Client: The target is the glycine betaine monooxygenase reductase subunit (bmoB) from Chromohalobacter israelensis.

Target sequence: MTQNFFNPVTTQTWTNGRHNVRCVKVIQETWDVRTFCFMADQPVLFFFKPGQFVTLELEIDGEAVMRSYTISSSPSVPYSFSITVKRLPDGRVSNWLHENLQVGSELVVHGPVGDFNVIDYPADKVLMLSGGVGVTPLMSMTRWFFDTNANVDLQFVHSARTPRDIIFHRELEHIFSRIPDFRLHIVCERGDESGEPWAGFRGYLAQAMLELMVPDYLEREIFCCGPTPYMKAVKQVLKSNGFDMSHYHEESFGATPADVRADVEELAEQAEAEMEAVDTADMLQVEFSNSGKSIRIMPEETVHAAAAKLGLHIPKACGMGICGTCKVKKLAGEVTMEHNGGITEEDEADGYILSCCSTPKSHVAIEF

Starting nanobody, numbered sequentially: EVQLVESGGRLVRTGGSLRLSCAASGFTFDYYSMGWFRQAPGKEREVVADISDEGGYTWHADFVKGRFTISRDNAKNTVYLQMNSLKPEDTAVYYCAREDSEYFGEYDHWGQGTQVTVSS

Here is the predicted structure of the unmutated complex.
Amino acid sequence: MTQNFFNPVTTQTWTNGRHNVRCVKVIQETWDVRTFCFMADQPVLFFFKPGQFVTLELEIDGEAVMRSYTISSSPSVPYSFSITVKRLPDGRVSNWLHENLQVGSELVVHGPVGDFNVIDYPADKVLMLSGGVGVTPLMSMTRWFFDTNANVDLQFVHSARTPRDIIFHRELEHIFSRIPDFRLHIVCERGDESGEPWAGFRGYLAQAMLELMVPDYLEREIFCCGPTPYMKAVKQVLKSNGFDMSHYHEESFGATPADVRADVEELAEQAEAEMEAVDTADMLQVEFSNSGKSIRIMPEETVHAAAAKLGLHIPKACGMGICGTCKVKKLAGEVTMEHNGGITEEDEADGYILSCCSTPKSHVAIEF
Amino acid sequence: EVQLVESGGRLVRTGGSLRLSCAASGFTFDYYSMGWFRQAPGKEREVVADISDEGGYTWHADFVKGRFTISRDNAKNTVYLQMNSLKPEDTAVYYCAREDSEYFGEYDHWGQGTQVTVSS
């Protein structure tokens, strides 16, 4: 594999669209969460607005599947981008990614898109609220603020089930320990059950707890991502306290704009149709008229092999075009026949071929 | 196979009470947020209440506030809707739904529904 160095002056940035990418790194974040890093085959700068997502175009069990994931990396390091995936016990896509996506794997992504981002809503004071894997867009935003030396007062409140379920825990602690105006608060529903000690906040995020952690929360621009009941509970607290909801922003992973989602679904249907068409485009039909069976085969396959795949037993002895045992009559079409004397010019003139050494050049019909 | 089966819908008088149940099977129930929805004839389906995977976060629509309570029992793989002070306006088919825990905001499986009719 040849390494290409990026020229930041001339290397193209990606734009919203369909992209071929390759997995270049897999990172185990927690016992059930992995980060997958992607690059393009040619140098590309992956700029985006922190908080945006991509949609993966996958084939799972022969079916085209589209699934959106937040870009968890920051555009401050645009040489690759990453998604972070929690493996769910019953999840189709998340389990498939954990089981099948490895370094060297190729896939198609669509994007970047999304209105949930910090670029379009600048503010001096920010509050980030995340539940579970909802941390991923907020991690992109946090990395961006940290890497660009943003002049922002940042409060981050993350809710997890247990201490071992805290995604990006060490990196969050590192970032938030380095900047005086950055504060991190982590709430775990259950404390020591995971085997890690936990002396922080326990339970569920509630108004009283939020007031203790972030007393000025009503003065902040708020970015929230988590399960729907979590986000609704946050909104209820804000509305009950007279918060101006024009300063509240949330992302659910299913909140793709209707026109973008319709385009993605249409593209998925087109990709599946193209894949089926490509699978058969180079194949040639061999029809066995007496049996009424037919099969599509590659031009390199013999007529005898085609019959065998259909359960038809054409006699064969030598298999090299010498003995003539595999002789059948061709009713239509053309073949390439590589024989060694096992068929006479008279037989060829009468339309006979040696099925063991004949490959189709067109669709053919065989009297068998 | 994921299944959600609602039960408990019936005819009740105005001011009465009713408890709906949704039995879940075919998935790891305590990893998913759940919701109750309703649809009256000729109207669009609307969310009534939802509850987080372990029950710590609940939400109720304003039109049922103080009257309906969502709850769940993860040992029984069941989500409930306690409906008090019922009004004729509450007449609808009530659906249980599972939120996709990878794709927040989407409900990926629905029950068949149970009819609640409130007479005046």
């Amino acid at each position: 594999m040849t390494q290409n160095f990026f020229n930041p002056v001339t290397t193209q940035t990606w734009t919203n669209g369909r992209h071929n990418v390759r997995c270049v790194k897999v990172i185990q974040e927690t016992w059930d969460v992995r980060t997958f890093c992607f690059m393009a085959d040619q140098p590309v700068l992956f700029f985006f607005k922190p908080g945006q997502f991509v949609t993966l175009e996958l084939e799972i069990d022969g079916e085209a599947v589209m699934r959106s994931y937040t870009i968890s990396s920051s555009p401050s390091v645009p040489y690759s981008f990453s998604i972070t995936v929690k493996r769910l016990p019953d999840g189709r896509v998340s389990n498939w990614l954990h089981e099948n996506l490895q370094v060297g794997s190729e896939l198609v992504v669509h994007g970047p898109v999304g209105d949930f981002n910090v670029i379009d809503y600048p503010a001096d004071k920010v509050l980030m609220l995340s539940g579970g894997v909802g941390v991923t867009p907020l991690m992109s935003m946090t990395r961006w603020f940290f890497d660009t030396n943003a002049n922002v007062d940042l409060q981050f409140v993350h809710s997890a089930r247990t201490p071992r379920d805290i995604i990006f825990h060490r990196e969050l602690e590192h970032i938030f320990s380095r900047i005086p105006d950055f504060r991190l608060h982590i709430v775990c529903e259950r404390g020591d059950e995971s085997g890690e000690p936990w002396a922080g906040f326990r339970g569920y995020l509630a108004q009283a707890m939020l007031e203790l952690m972030v007393p000025d929360y009503l003065e902040r621009e708020i970015f929230c991502c988590g399960p729907t009941p979590y986000m609704k509970a946050v909104k209820q607290v804000l509305k009950s306290n007279g918060f101006d909801m024009s300063h509240y922003h949330e992302e659910s992973f299913g909140a793709t704009p209707a026109d973008v989602r319709a385009d993605v679904e249409e593209l998925a249907e087109q990709a599946e149709a193209e894949m089926e068409a490509v699978d058969t485009a180079d194949m040639l039909q061999v029809e066995f008229s007496n049996s009424g069976k037919s099969i599509r085969i590659m031009p390199e396959e013999t007529v005898h092999a085609a019959a065998a795949k259909l359960g038809l037993h054409i006699p064969k002895a030598c298999g090299m075009g010498i003995c003539g045992t595999c002789k059948v009559k061709k009713l239509a079409g053309e073949v390439t026949m590589e024989h060694n004397g096992g068929i006479t010019e008279e037989d060829e003139a009468d339309g006979y071929i040696l099925s063991c050494c004949s490959t189709p050049k067109s669709h053919v019909a065989i009297e068998f | 196979e994921v299944q959600l089966v609602e039960s408990g819908g019936r005819l009740v008088r105005t001011g009465g009470s009713l408890r709906l149940s949704c039995a879940a099977s075919g998935f790891t129930f305590d990893y998913y947020s759940m919701g109750w929805f309703r649809q009256a004839p000729g109207k669009e389906r609307e969310v009534v209440a939802d509850i987080s995977d372990e029950g710590g976060y609940t939400w109720h629509a304003d039109f049922v506030k103080g009257r309906f309570t969502i709850s769940r029992d993860n040992a029984k793989n069941t989500v409930y809707l306690q409906m008090n002070s019922l009004k004729p306006e509450d007449t609808a088919v009530y659906y249980c739904a599972r939120e996709d825990s990878e794709y927040f905001g989407e409900y990926d499986h629905w029950g068949q529904g149970t009819q609640v009719t409130v007479s005046s």

Consultant: Every structure and verdict on binding here comes from prediction rather than measurement.

Client: What does F27R/D53S/F104W do to the binder?

Consultant: It ranks level with the starting design, which remains the parent sequence. Binder Trp104 adds packing against target Gly134 and Cys225, and Ser53 removes a negative charge near target Glu189. However, Arg27 loses contact with target Asp90, so gains and losses may cancel.

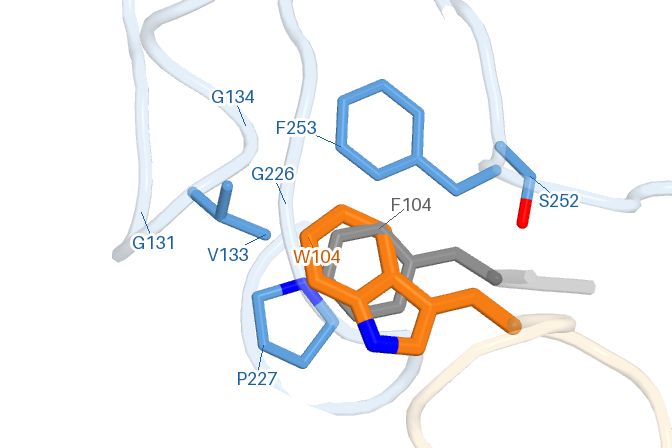
F104W beside target Val133, Gly134 and Pro227, with the old side chain gray, the new orange and target residues blue. Each close-up shows one of several predicted models, with close polar atoms joined by dashes; some don't hold up in repeat predictions, and the text doesn't count them.

Client: And S33A/D53S/S101T?

Consultant: Predicted affinity is far lower. Binder Ala33 still meets target Pro229 and Thr101 grazes target Leu88, but binder Glu102 loses its salt bridge to target Arg67. Branched threonine may disturb CDR3, though no swap is isolated.

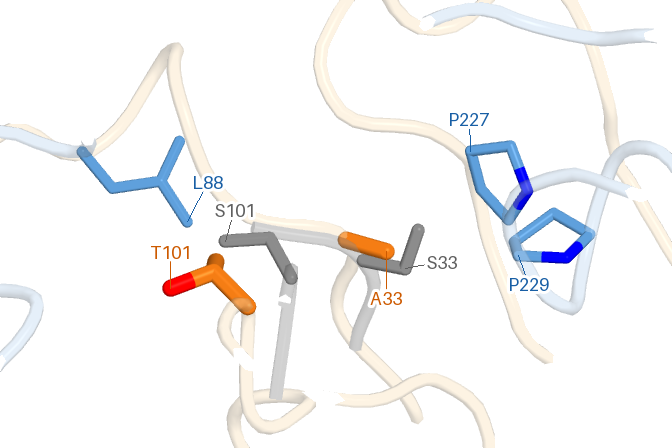
S33A and S101T with target Leu88, Pro227 and Pro229.

Client: What about D53H alone?

Consultant: The ranking hardly moves. In CDR2, histidine replaces a like-charge pairing with a hydrogen bond to target Glu189 and rests against target Arg161. These contacts look favorable and leave the tie unexplained.

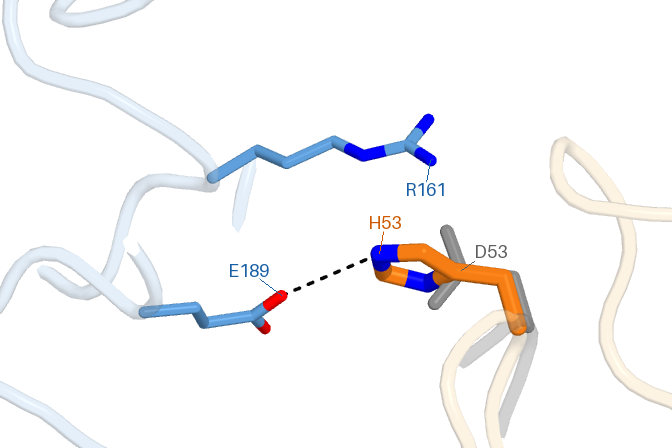
D53H beside target Arg161 and Glu189.

Client: How does F104Y fare?

Consultant: It scores below the parent sequence. Tyrosine hydrogen-bonds to the backbone of target Val133, but phenylalanine's backbone bonds to target Ser252, Phe253 and Gly254 disappear. Accommodating the hydroxyl may displace CDR3.

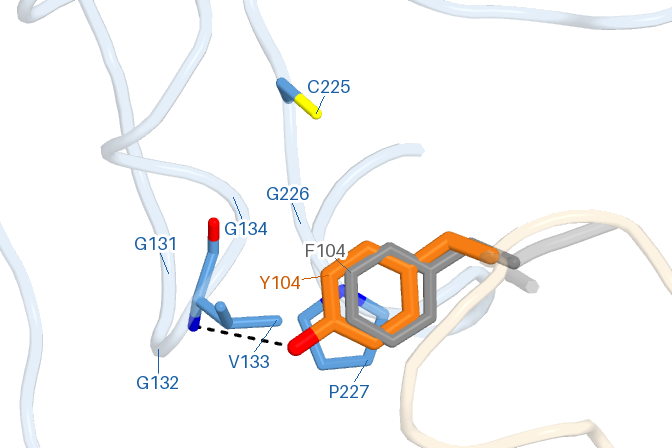
F104Y among target Val133, Gly134, Gly226 and Pro227.

Client: And G35S?

Consultant: This variant ranks better and becomes the parent sequence. Neither residue at this CDR1 position steadily touches the target, so contacts don't explain the gain. Replacing flexible glycine might stabilize the binder's fold.

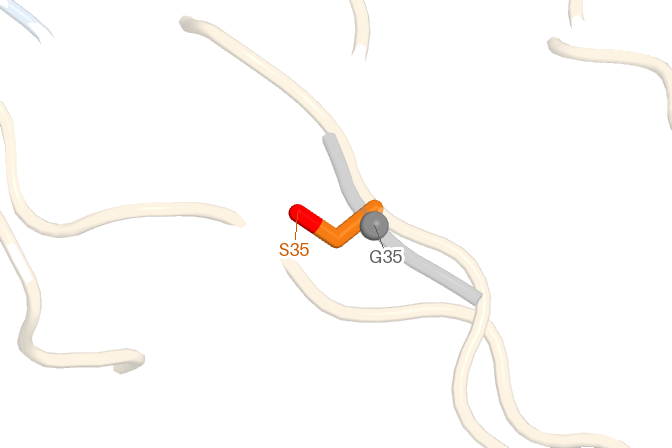
G35S, with no target residue near enough to draw.

Client: What happens with Y31W/D53W/Y103H?

Consultant: Predicted affinity is about unchanged, so the parent sequence stays. Binder Trp31 still meets target Pro89, and His103 adds a hydrogen bond to target Arg67. Trp53 exchanges a salt bridge with target Arg161 for packing, perhaps an even trade.

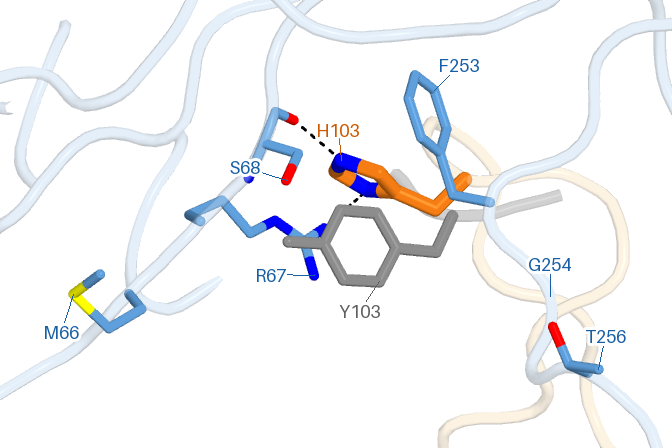
Y103H near target Arg67, Ser68 and Phe253.

Client: And Y32M/Y57M/E99Y/E102W?

Consultant: It ranks far worse, and its placement on the target is uncertain. The replaced residues hydrogen-bond to target Asp90, Leu205, Thr228 and Tyr69, respectively. Removing so many polar anchors together is a plausible cause.

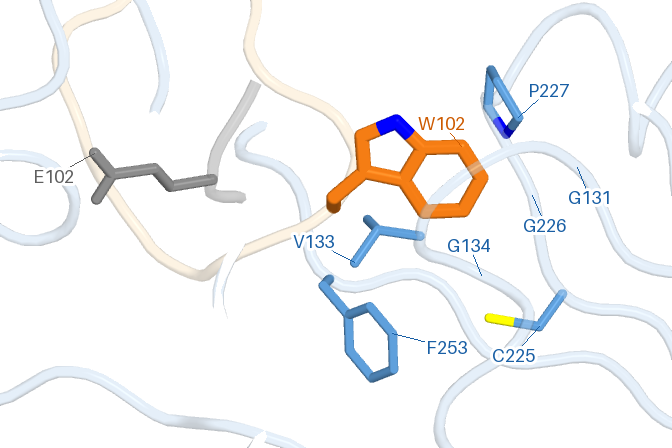
E102W, with the old binder overlaid on the new pose, near target Val133, Pro227 and Phe253.

Client: How about D53W/Y103E?

Consultant: It roughly ties and is not kept. Binder Trp53 hydrogen-bonds to target Glu189, while Glu103 stays against target Arg67 but leaves Ser68. Binder Glu54 loses its salt bridge to target Arg161, possibly offsetting any gain.

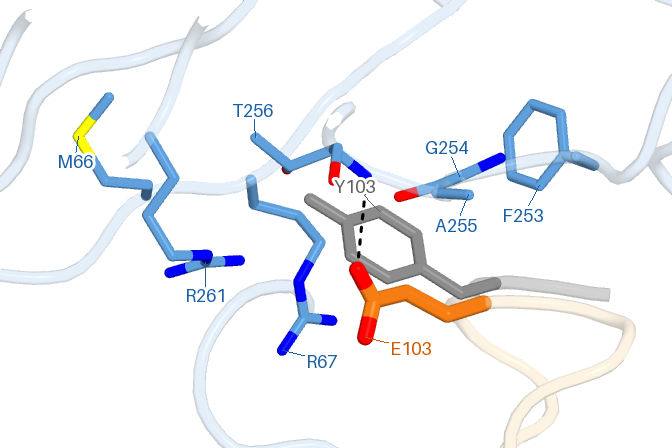
Y103E beside target Arg67, Gly254, Ala255 and Thr256.

Client: What does Y31I/Y32W/I51Y/S101W give?

Consultant: Much lower predicted affinity, with no reliable binding geometry. In the parent sequence, Tyr32 hydrogen-bonds to target Asp90 and little Ser101 fits against target Leu88. Bulkier replacements may crowd the interface.

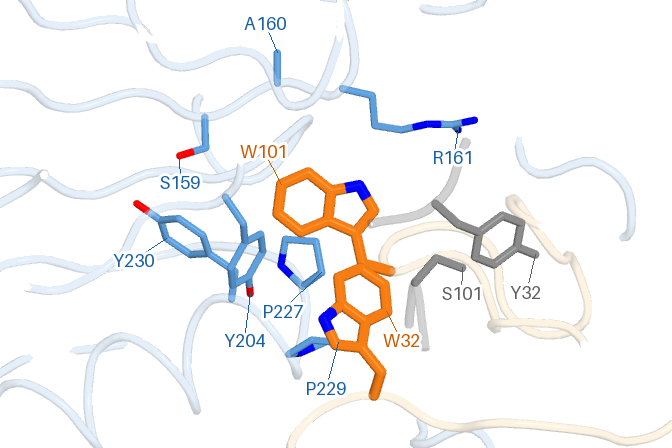
S101W and Y32W with target Arg161, Tyr204 and Pro229.

Client: And D50A/D53W/Y103H/H109S?

Consultant: It scores slightly above the parent sequence, and all four swaps carry forward. Binder Trp53 lies against target Arg161 and Pro227, His103 preserves tyrosine's contacts, and Ser109 has no steady partner. Ala50 gives up the salt bridge to target Lys232, which therefore seems dispensable here.

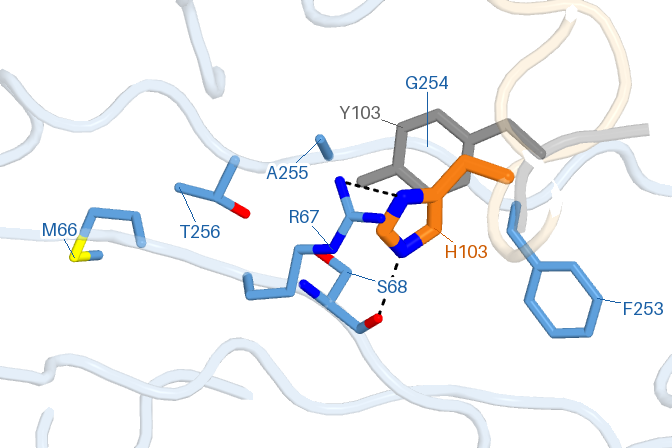
Y103H with target Arg67, Ser68 and Phe253.

Client: What about Y31W/S52F/G56F/Y57L/H103Q?

Consultant: This variant ranks far worse. The binder shifts, with Phe52 spreading around target Pro229 and Leu57 losing tyrosine's hydrogen bond to the backbone of target Leu205. Gln103 also leaves target Phe253. Added CDR2 bulk may force the move.

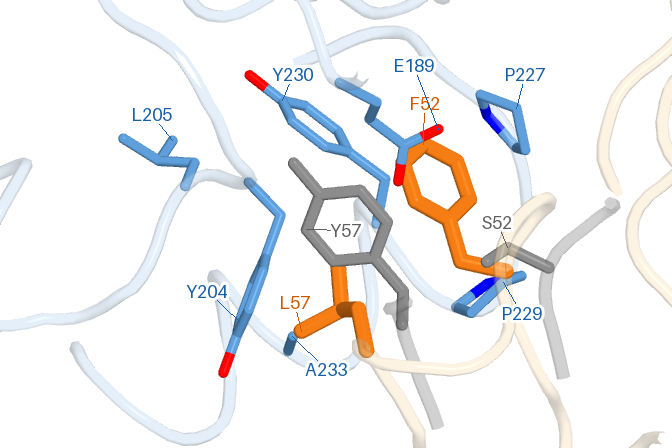
Y57L and S52F among target Tyr204, Leu205, Pro229 and Tyr230.

Client: And A50D/S52R/S109H?

Consultant: It scores far below the parent sequence and cannot be placed with confidence. Two swaps restore starting residues, so suspicion falls on binder Arg52. A long, charged side chain probably fits poorly where serine meets target Pro229.

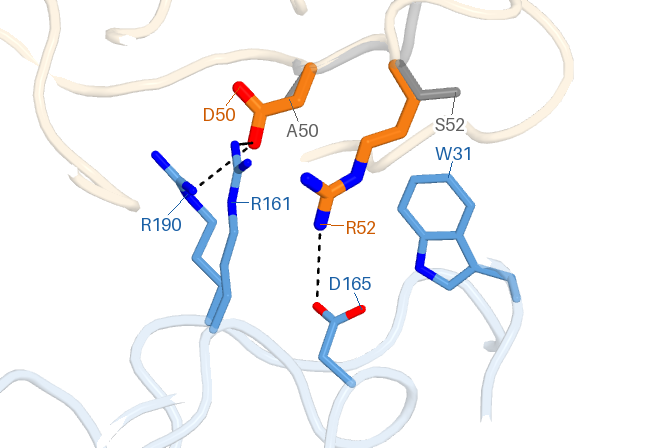
S52R and A50D, with the old binder overlaid on the new pose, near target Arg161, Asp165 and Arg190.

Client: How does T28Q/I51F/W53V/Y57W/H103W do?

Consultant: Predicted affinity is lower. In a shifted pose, binder Trp57 reaches target Met209 and Val234 but loses the bond to Leu205, while binder Trp103 leaves target Arg67 and Ser68. New hydrophobic contacts apparently fail to compensate.

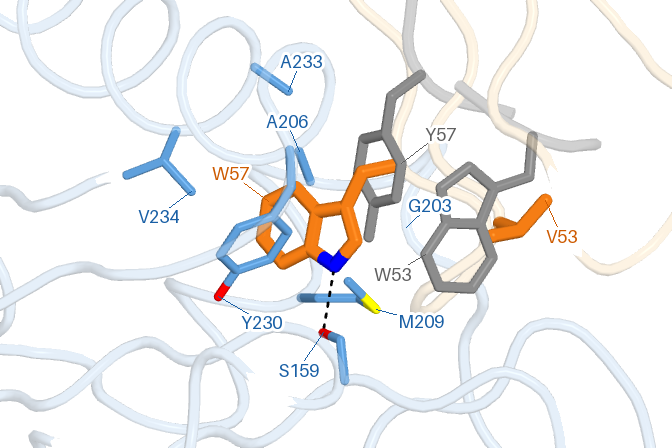
Y57W and W53V with target Ser159, Met209, Tyr230 and Val234.

Client: And A50D/S52N/S109H?

Consultant: It ranks worse. Binder Asp50 regains its salt bridge to target Lys232 and Asn52 still touches target Pro229, but the pose moves and binder Tyr32 loses target Asp90. With the same accompanying swaps, asparagine costs less than arginine, suggesting limited room at position 52.

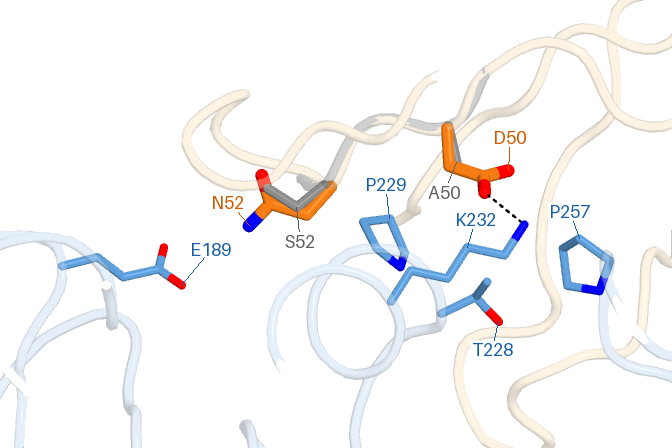
A50D and S52N, with the old binder overlaid on the new pose, near target Pro229 and Lys232.

Client: What comes of Y31F/A50D/E54D/G55S/S109H?

Consultant: Slightly higher predicted affinity makes this the parent sequence. As the binder resettles, the shorter Asp54 keeps a salt bridge to target Arg190 and trades target Arg161 for a hydrogen bond to Tyr204. Binder Phe31 bonds to that arginine through its backbone, and Asp50 pairs with target Lys232 again. Binder Ser55 and His109 make no lasting contact. No single swap can claim the gain.

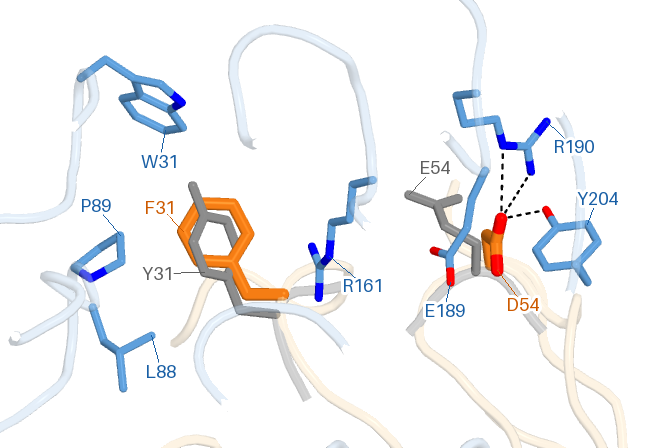
E54D and Y31F with target Pro89, Arg161, Arg190 and Tyr204.

Client: And H103Y/F104S?

Consultant: It falls far below the parent sequence. The pose changes, and binder Ser104 loses the ring's packing against target Val133, Cys225, Gly226 and Pro227. Since Tyr103 is the binder's starting residue, emptying that largely nonpolar pocket is the likelier cause.

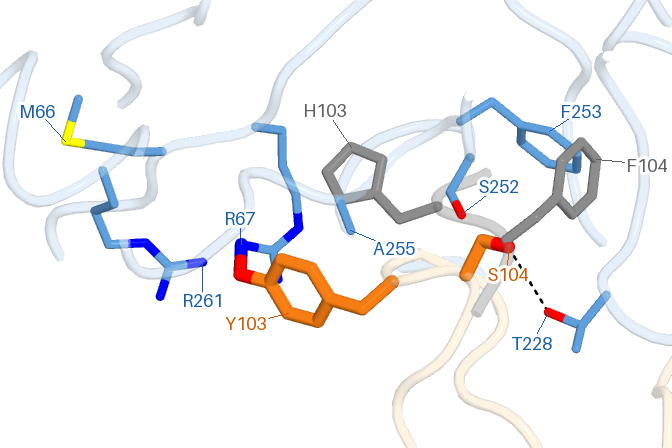
F104S and H103Y near target Arg67, Thr228, Ser252 and Phe253.

Client: What about S101A?

Consultant: It ranks slightly better and is carried forward. Like serine, this CDR3 alanine touches target Leu88, and its methyl group probably suits leucine better than a hydroxyl does. Binder Thr28 also gains contact with target Pro89.

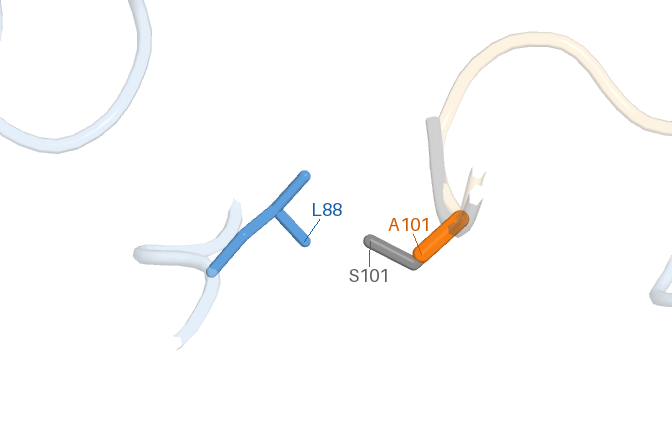
S101A beside target Leu88.

Client: And E99N/E102V?

Consultant: Predicted affinity is far lower, and no dependable pose emerges. In the parent sequence, Glu99 hydrogen-bonds to target Thr228, while Glu102 pairs with target Arg67 and bonds to Tyr69. Shorter, uncharged replacements probably cannot maintain that network.

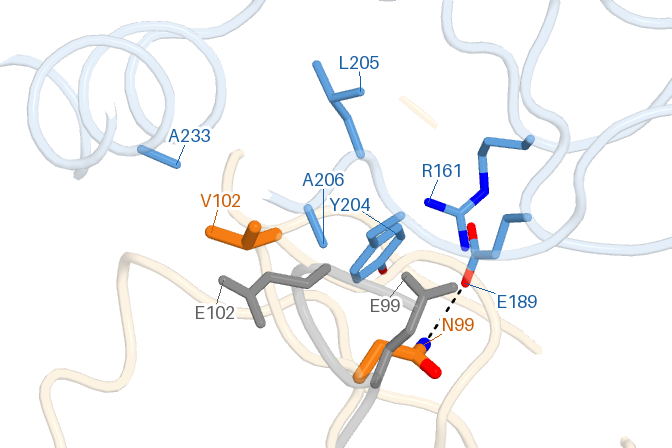
E102V and E99N, with the old binder overlaid on the new pose, near target Arg161, Glu189 and Tyr204.

Client: Which design is best overall?

Consultant: The one carrying Y31F/G35S/D53W/E54D/G55S/S101A/Y103H, which ranks far better than the start and has a confidently predicted interface.

Its sequence: EVQLVESGGRLVRTGGSLRLSCAASGFTFDFYSMSWFRQAPGKEREVVADISWDSGYTWHADFVKGRFTISRDNAKNTVYLQMNSLKPEDTAVYYCAREDAEHFGEYDHWGQGTQVTVSS

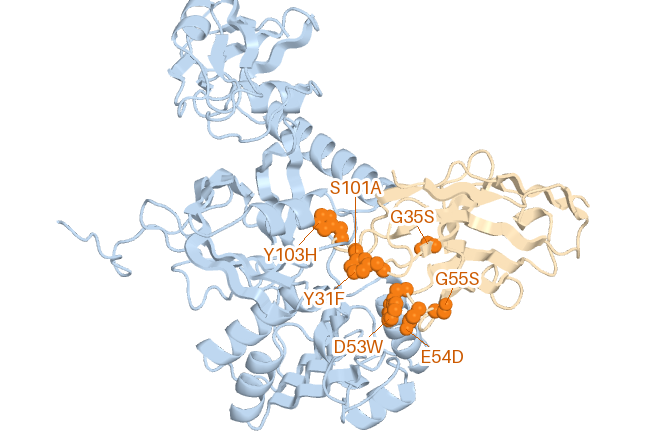
The final complex, target pale blue and binder pale orange, with side chains that differ from the start as orange spheres.

Client: So what does this target want from a binder?

Consultant: In CDR3, the predictions favor phenylalanine at 104 for the pocket around target Val133 and Pro227, and glutamates at 99 and 102 for target Thr228 and Arg67, although those two only change together. They also favor alanine at 101 against target Leu88, while position 103 accepts histidine or tyrosine.

In CDR2, they favor a small serine at 52 against target Pro229 and tyrosine at 57 bonding to target Leu205. Binder Trp53 and Asp54 suit the patch around target Arg161 and Arg190, though their gains come only alongside other swaps. In CDR1, an aromatic ring at 31 covers target Pro89, and serine at 35 helps without steady contact.

Avoid serine or tyrosine at 104 and larger residues at 52. Variants that enlarge position 101, replace Tyr57 or remove both of those CDR3 glutamates also rank worse, though each involves several swaps.